User: A phenylalanine in a loop of the sporulation-specific cell division protein SsgB meets several side chains of my helical minibinder. What surrounds it?

Target: MRFRCTEWLIPSSHTLPGLIRPEFVQPSQGSKALSTVIEQPVEARLVAAAPRMPSIPATLHYDRSDPFAVRMTFPAPATLEGVEVCWTFARELLASGMEDSVGYGDVRVRPYGYDRTVLEFHAPEGTAVVHVRSGEVRKFLQLTTELVPVGLEHLQVDLDHDLEELMRGTC

Starting binder: NEEEKLFEAMKKAFEKLKAMIEKGKLDKEEVREIIKEMLEIIKISAEESGPNGGFFTQYFVEVLNELKKYKKKKQ

Predicted structure:
Amino acid sequence: MRFRCTEWLIPSSHTLPGLIRPEFVQPSQGSKALSTVIEQPVEARLVAAAPRMPSIPATLHYDRSDPFAVRMTFPAPATLEGVEVCWTFARELLASGMEDSVGYGDVRVRPYGYDRTVLEFHAPEGTAVVHVRSGEVRKFLQLTTELVPVGLEHLQVDLDHDLEELMRGTC
Amino acid sequence: NEEEKLFEAMKKAFEKLKAMIEKGKLDKEEVREIIKEMLEIIKISAEESGPNGGFFTQYFVEVLNELKKYKKKKQ
């Protein structure tokens, strides 16, 4: 039996998946790897009811100090609130989602065709569905795996330090 | 079976943390023990099986997200 991590799912019926503005484009982005951080620009195509799927310049992030997680960010000009939107979810969820439909909570991932990966983001305001090129996701995951191998993430965790930072104070 | 036991243990650990957050009482040592248990489950899953590791790591990531949200509220 499998279970879902869904106990904080959205109760509101006001569903507006428009946290992301169409038509925002940032030129001149490339892959970036630092000693502890990897950033991969991706073209996110927002799925709407209409036949158009606007392209939004998003970024995938990985930091070895948070070795189980990846983040996907949508820039402030592309969001309805005018602030950066960030979703944090498991690296292994993203990797598994390239082969099978996974996730039962706020973030769900599945393959689409031969060259697309679909991500669903569920928030109180509604659900956003984006398509990204699987090649860009695969490149990102390869870079993160070279930094911290799958199955060895736990070796990057300093539990006493991480708990002190999480529970002690601001910033 | 063994996989089912790991799922139940992970779910219980997550629910325990959420209950502590809802009551507004986070005890550092209890949180430490919950996180240690979740990391052990992840380690066991990685050593014994393959495809379900993403499910356990997603619970862990969500625990950390809940702790970060709690910290911001206390500011």

Expert: That is the target's Phe68, contacted by binder Leu39, Ile42, Thr57, Phe60 and Val61. The binder's second helix also lies against target Leu159, Asp160 and Leu163, while its third reaches the Thr88 to Ala90 strand and Tyr104. All structures and binding changes here are computed, with no measurement to confirm them.

User: I need a binder at least as good as the start. Does Lys11Leu clear that bar?

Expert: Yes, it is predicted to match it. Neither side chain at this first-helix position holds a steady target contact. The pose shifts and binder Gln58 leaves target Leu93, at no apparent cost. The start remains the best design so far.

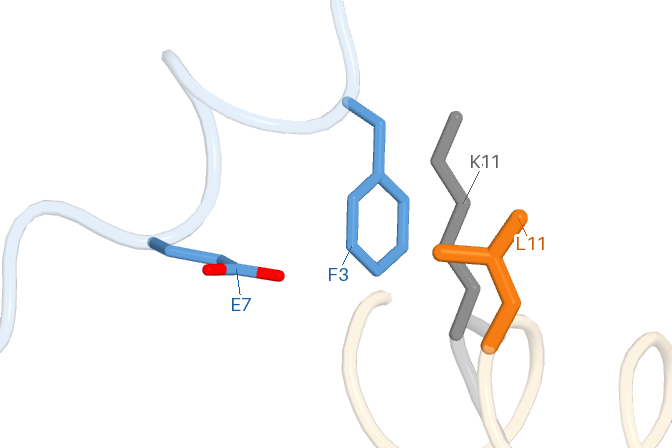
Lys11Leu near target Phe3 and Glu7, with the old side chain gray, the new one orange and target residues blue. Dashes in these pictures mark polar contacts in a single prediction; the text counts only contacts that most of the models share.

User: Do Lys11Ile, Phe14Val, Leu26Ile and Glu66Met together make the binder less effective?

Expert: Yes, less effective in the prediction. The smaller Val14 loses the phenylalanine's contact with target Cys5, while Ile26 still meets target Met167. Binder positions 11 and 66 make no steady contact either way. The lost packing may matter, but no mutation is isolated.

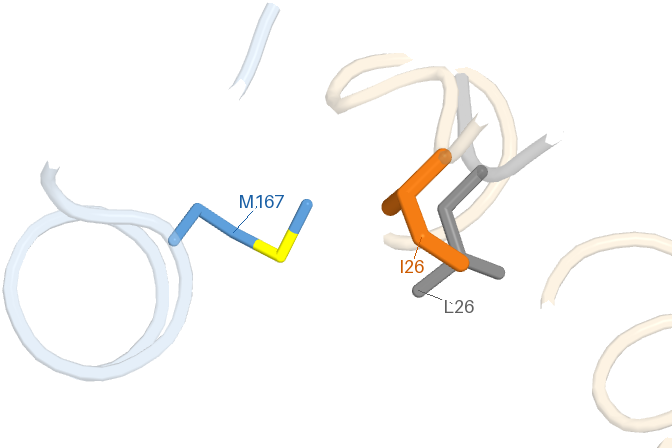
Leu26Ile beside target Met167.

User: Does combining Lys28Met, Ile35Thr, Phe55Tyr and Leu64Ile compromise binding?

Expert: Yes, it is predicted to. Met28, Thr35 and Tyr55 keep their target partners, Met167, Leu159 and Tyr104, and Tyr55 adds Gly103. Ile64 loses a faint contact with target Asp66. The pose shifts, giving binder Lys36 a salt bridge to target Asp160 but breaking binder Thr57's hydrogen bond to target Glu92. Polar threonine may suit Leu159 poorly, though the blame cannot be assigned.

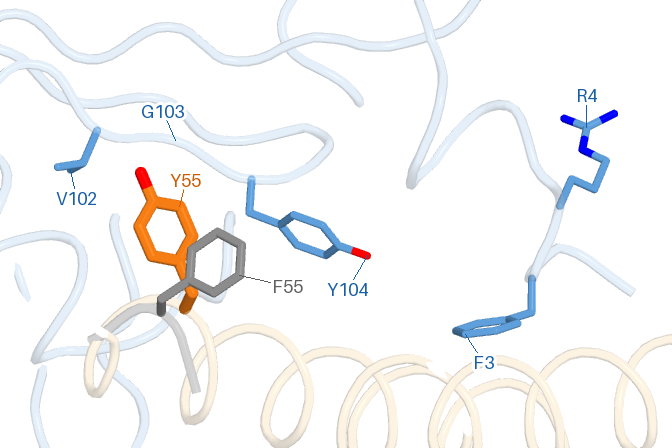
Phe55Tyr with target Val102, Gly103 and Tyr104.

User: Is Glu62Met harmful or helpful to the complex?

Expert: Helpful, by a large predicted margin. The glutamate on the third helix lay against target Trp8, whereas methionine rests on target Gly105. The pose shifts, and binder Gln58 now packs against target Tyr104 and hydrogen bonds to its backbone. An uncharged side chain probably settles against this loop more easily than a carboxylate, which is costly to shield from water. This becomes the best design so far.

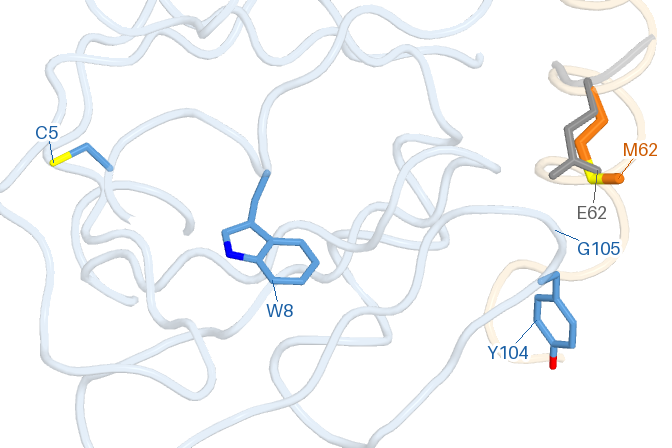
Glu62Met with target Trp8, Tyr104 and Gly105.

User: Does adding Lys11Glu give a binder at least as good as that one?

Expert: Yes, the prediction has them level. Position 11 still has no steady target contact, which probably explains why reversing its charge matters so little. The mutation is not kept.

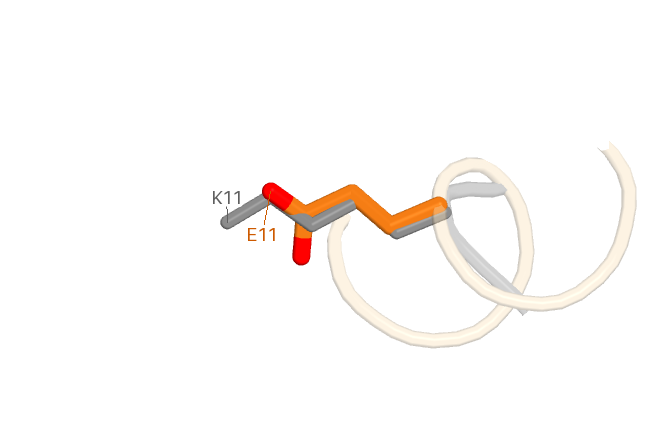
Lys11Glu, with no target residue close enough to draw.

User: Does Gly53Leu make the binder less effective?

Expert: Yes, predicted binding is weaker. Glycine in the third helix only grazes the target around Glu92 and Tyr104, while leucine presses on Glu92. Binder Tyr59 and Met62 gain contacts with Tyr104, but two hydrogen bonds go: binder Thr57 to Glu92, and binder Asn65 to the target's Thr88 backbone. The added bulk may disturb them in this design.

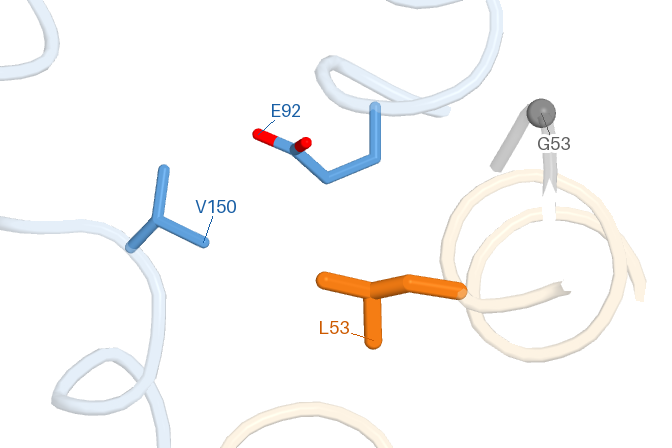
Gly53Leu near target Glu92 and Val150, with the old binder laid onto the new pose.

User: Do Lys28Val, Arg32His, Asn52Val and Asn65Leu compromise binding?

Expert: Yes, severely, according to the prediction. Val28 loses the lysine's salt bridge to target Glu164, and His32 reduces the salt bridge with target Asp160 to a hydrogen bond. Val52 loses a backbone hydrogen bond to target Tyr104, and Leu65 touches target Thr88 without bonding to its backbone. Several polar links weaken at once, so their shares are unclear.

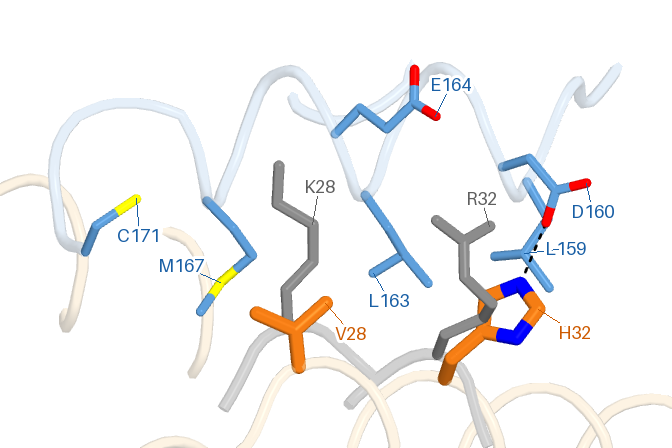
Arg32His and Lys28Val facing target Asp160, Leu163, Glu164 and Met167.

User: Is Lys28Arg harmful or helpful?

Expert: Neither; it is predicted to be roughly neutral. Arginine keeps the packing on target Met167 but drops the salt bridge to Glu164, and binder Tyr70 leaves target Thr170. That bridge therefore seems dispensable. Lys28 stays.

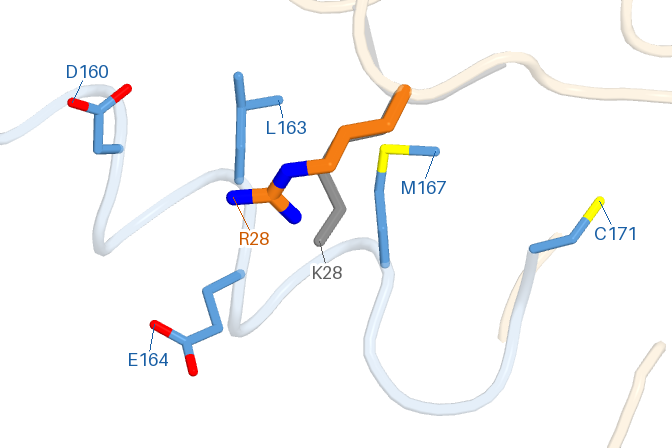
Lys28Arg near target Glu164 and Met167.

User: Does Arg32Met clear the bar set by the best design so far?

Expert: No, it is predicted to fall far short. Methionine preserves this second-helix position's packing on target Leu163 but cannot form the salt bridge to Asp160. Binder Lys68 also leaves target Leu166, while binder Leu39 gains target Leu159. Since this is a lone mutation, it suggests that arginine's charge pairing matters greatly.

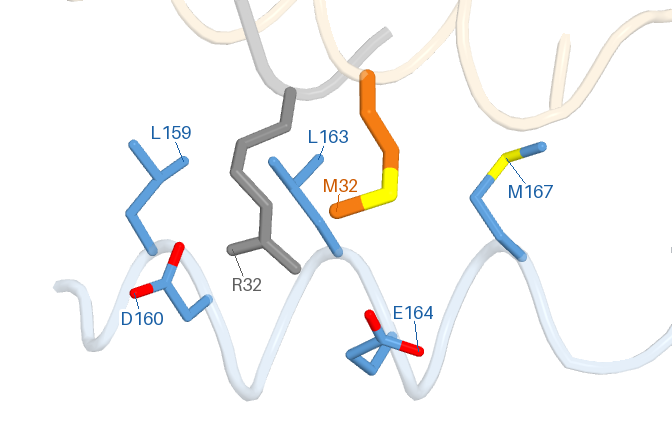
Arg32Met beside target Asp160 and Leu163.

User: Do Ala46Glu, Gly54Ala, Phe60Tyr and Leu64Lys make the binder less effective?

Expert: No, they are predicted to make it more effective. Leu64 hardly reached the target, but Lys64 forms salt bridges with target Asp66 and Asp162 and packs on Leu166. Ala54 turns glycine's glancing contacts into packing on target Glu92 and Leu93, and Tyr60 stays on target Phe68. Glu46 reaches target Gly151, though close to the like charges of Glu92 and Glu153, and binder Thr57 loses its bond to Glu92. The new salt bridges and snugger fit plausibly outweigh those costs, but the credit belongs to the set. All four carry forward in the best design so far.

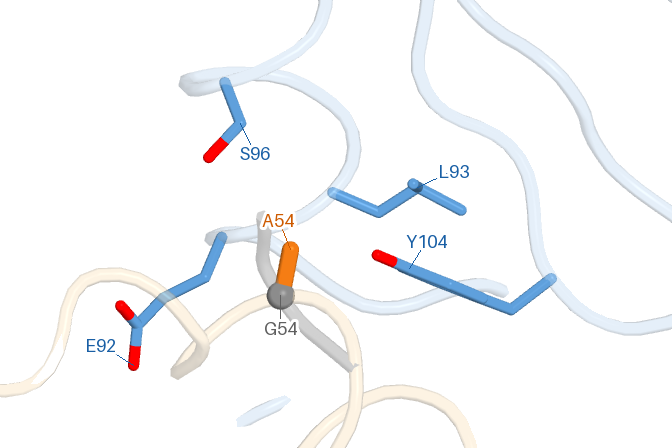
Gly54Ala with target Glu92, Leu93, Ser96 and Tyr104.

User: Do Lys28Arg, Val31Phe, Phe55Leu and Lys68Glu compromise binding?

Expert: Yes, the predicted loss is large. Arg28 trades the target's Glu164 for the Asp160 backbone. Phe31 keeps target Leu163 but loses Met167, and Leu55 stays on target Tyr104. Binder Glu68 gives up the lysine's packing on target Leu16 and Leu166, and binder Lys64 loses its bridge to target Asp162. Lys28Arg was neutral earlier, so suspicion falls on the others, perhaps on adding an acid near an acidic surface.

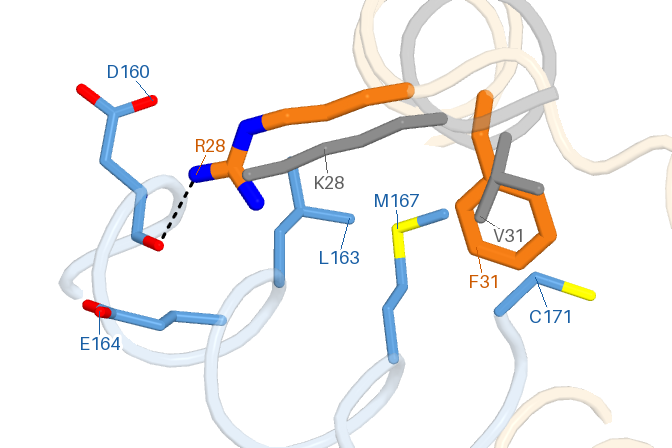
Lys28Arg and Val31Phe near target Asp160, Leu163, Glu164 and Met167.

User: Are Arg32Lys, Ile42Gln, Ala54Phe and Phe55Tyr harmful or helpful together?

Expert: Very harmful in the prediction. No reliable pose emerges, so the new contacts are unknown. The replaced residues met target Asp160 and Leu163, Phe68, Glu92 and Leu93, and Tyr104, respectively. Polar glutamine may suit Phe68 poorly, or phenylalanine may crowd position 54, but these are guesses.

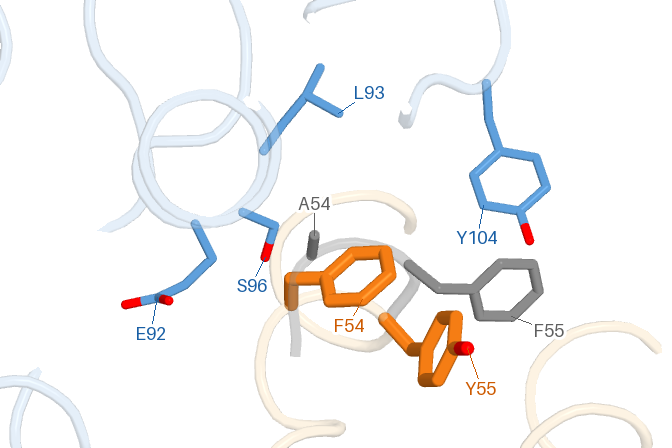
Ala54Phe and Phe55Tyr with target Glu92, Leu93 and Tyr104.

User: Is the Lys69Arg mutant at least as good as the best design so far?

Expert: Yes, it is expected to bind about equally. The swap preserves charge, and neither side chain at this third-helix position engages the target steadily. Lys69 stays.

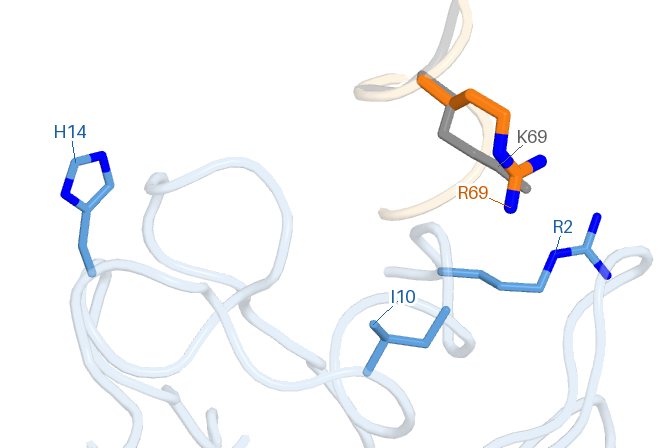
Lys69Arg near target Arg2, Ile10 and His14.

User: Do Arg32Leu, Glu46Arg, Met62Phe and Leu67Ala make the binder less effective?

Expert: Yes, far less effective, as modelled. The mutant cannot be placed on the target with confidence. Leucine cannot pair with target Asp160, which echoes Arg32Met, and alanine offers target Leu166 less surface. Whether Arg46 suits the nearby target glutamates, or Phe62 fits target Gly105, remains unresolved.

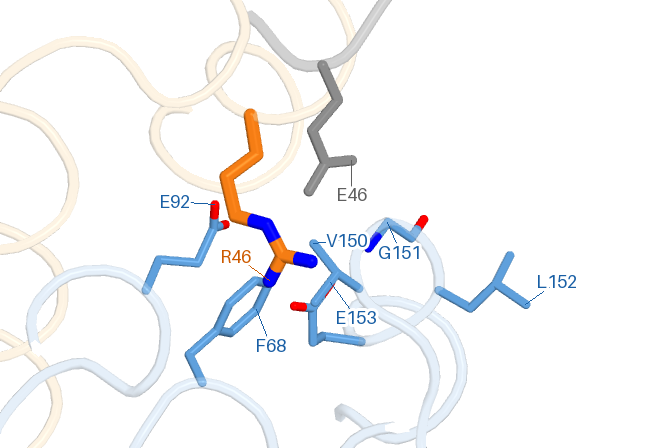
Glu46Arg near target Glu92, Gly151 and Glu153, with the mutant laid onto the earlier design's pose.

User: Do Leu26Val, Glu46Thr, Gly53Leu and Phe55Gln compromise binding?

Expert: No, predicted binding is about the same. Val26, Thr46 and Gln55 keep their target partners, Met167, Gly151 and Tyr104, and threonine removes the like-charge pairing. Leu53 again presses on target Glu92. Its earlier cost may be offset by that charge relief, or reduced because binder Thr57's hydrogen bond is already gone. None of these mutations is kept.

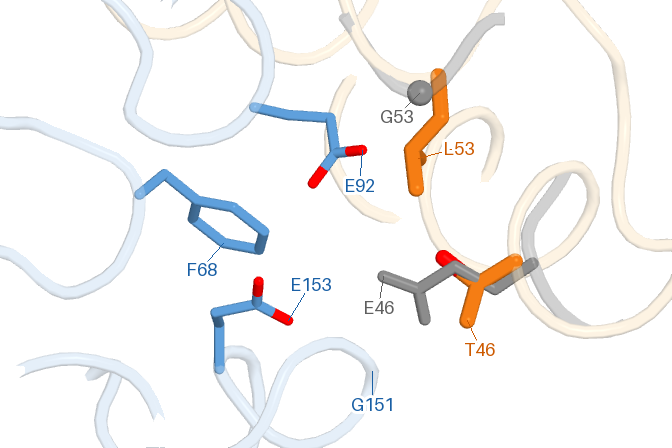
Glu46Thr and Gly53Leu with target Phe68, Glu92, Gly151 and Glu153.

User: Are Leu26Lys, Tyr60Asn, Met62Leu and Lys64Ala harmful or helpful?

Expert: Harmful, with a large predicted drop. Asn60 leaves target Phe68, Leu62 leaves target Gly105, and Ala64 loses both salt bridges and the packing on target Leu166. The pose shifts, and binder Ile42 also comes off Phe68. Lys26 keeps target Met167 and adds a hydrogen bond to the Leu166 backbone, apparently too little to offset the combined losses.

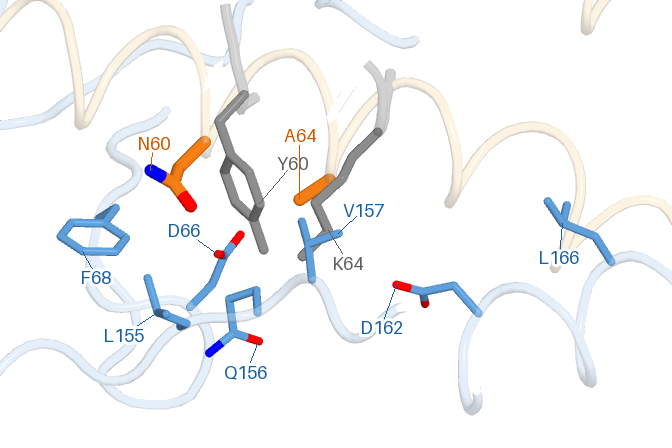
Tyr60Asn and Lys64Ala near target Asp66, Phe68, Asp162 and Leu166.

User: Does Asn65Tyr match or beat the best design so far?

Expert: No, it is predicted to fall short. Asparagine on the third helix hydrogen bonds to the target's Thr88 backbone, while tyrosine finds no steady contact. A short amide seems well suited to reaching that strand, consistent with leucine also losing the bond.

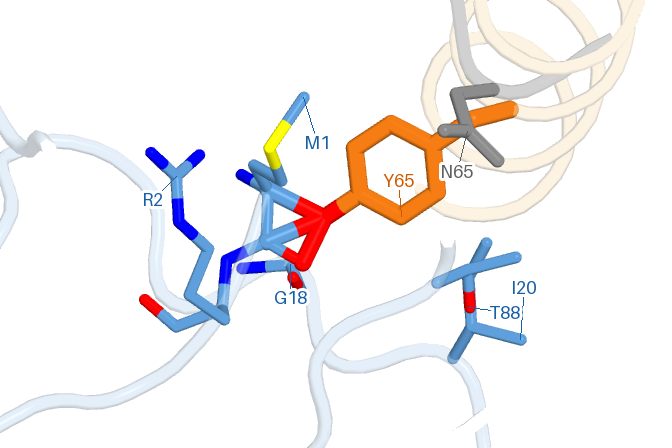
Asn65Tyr near target Gly18, Ile20 and Thr88.

User: Does Ala54Arg make the binder less effective?

Expert: Yes, the computed binding is weaker. Arginine reaches target Ser96 and Val102 and forms a salt bridge with Asp100, but abandons alanine's packing on Glu92 and Leu93. Binder Glu46 also leaves target Gly151. The close fit of a small side chain seems worth more here than the new charge pair.

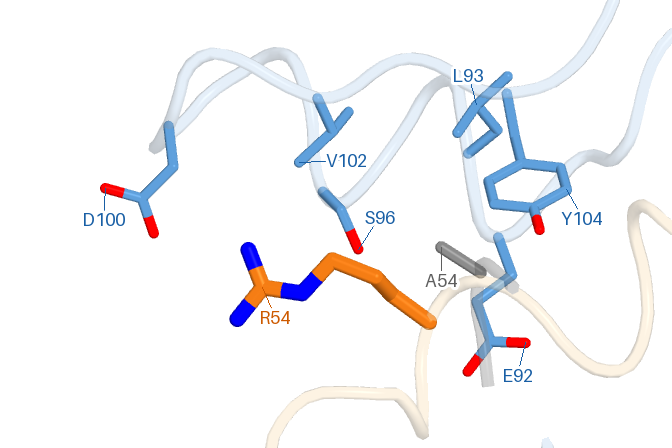
Ala54Arg with target Glu92, Leu93, Ser96, Asp100 and Val102.

User: Which design is best overall, and what does this target want?

Expert: The best carries Ala46Glu, Gly54Ala, Phe60Tyr, Glu62Met and Leu64Lys. It has a confidently modelled interface and is predicted to bind far better than the start.

Final binder: NEEEKLFEAMKKAFEKLKAMIEKGKLDKEEVREIIKEMLEIIKISEEESGPNGAFFTQYYVMVKNELKKYKKKKQ

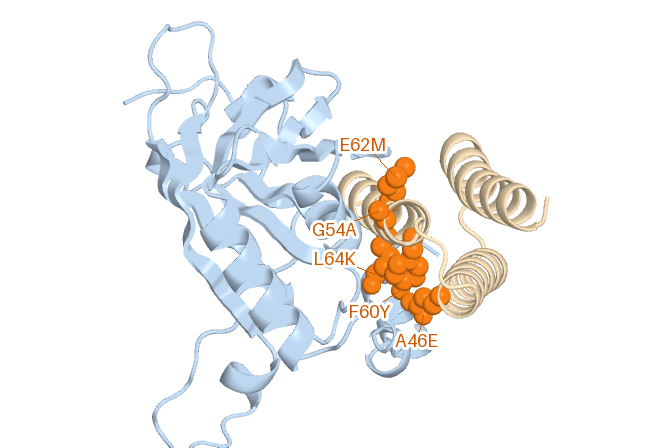
The final complex, with the target pale blue, the binder pale orange and side chains that differ from the start as orange spheres.

The predictions favor covering target Phe68 with binder Leu39, Ile42, Val61 and an aromatic ring at 60, with further nonpolar packing along target Leu159, Leu163, Leu166 and Met167. They favor positive side chains facing the target's aspartates: Arg32 for Asp160 and, on evidence from combined mutations only, Lys64 for Asp66 and Asp162.

On the binder's third helix, they favor methionine at 62 against target Gly105, a small residue at 54, and the amides of Gln58 and Asn65 bonding to the target backbone. Binder positions 11 and 69 tolerate the swaps tried, and Glu46 is not shown to help. The changes to avoid are removing the charge at 32, putting a long side chain at 54, replacing Asn65 with a bulky residue, and probably uncovering target Phe68. Leucine at 53 calls for caution, since its predicted effect depends on the surrounding design.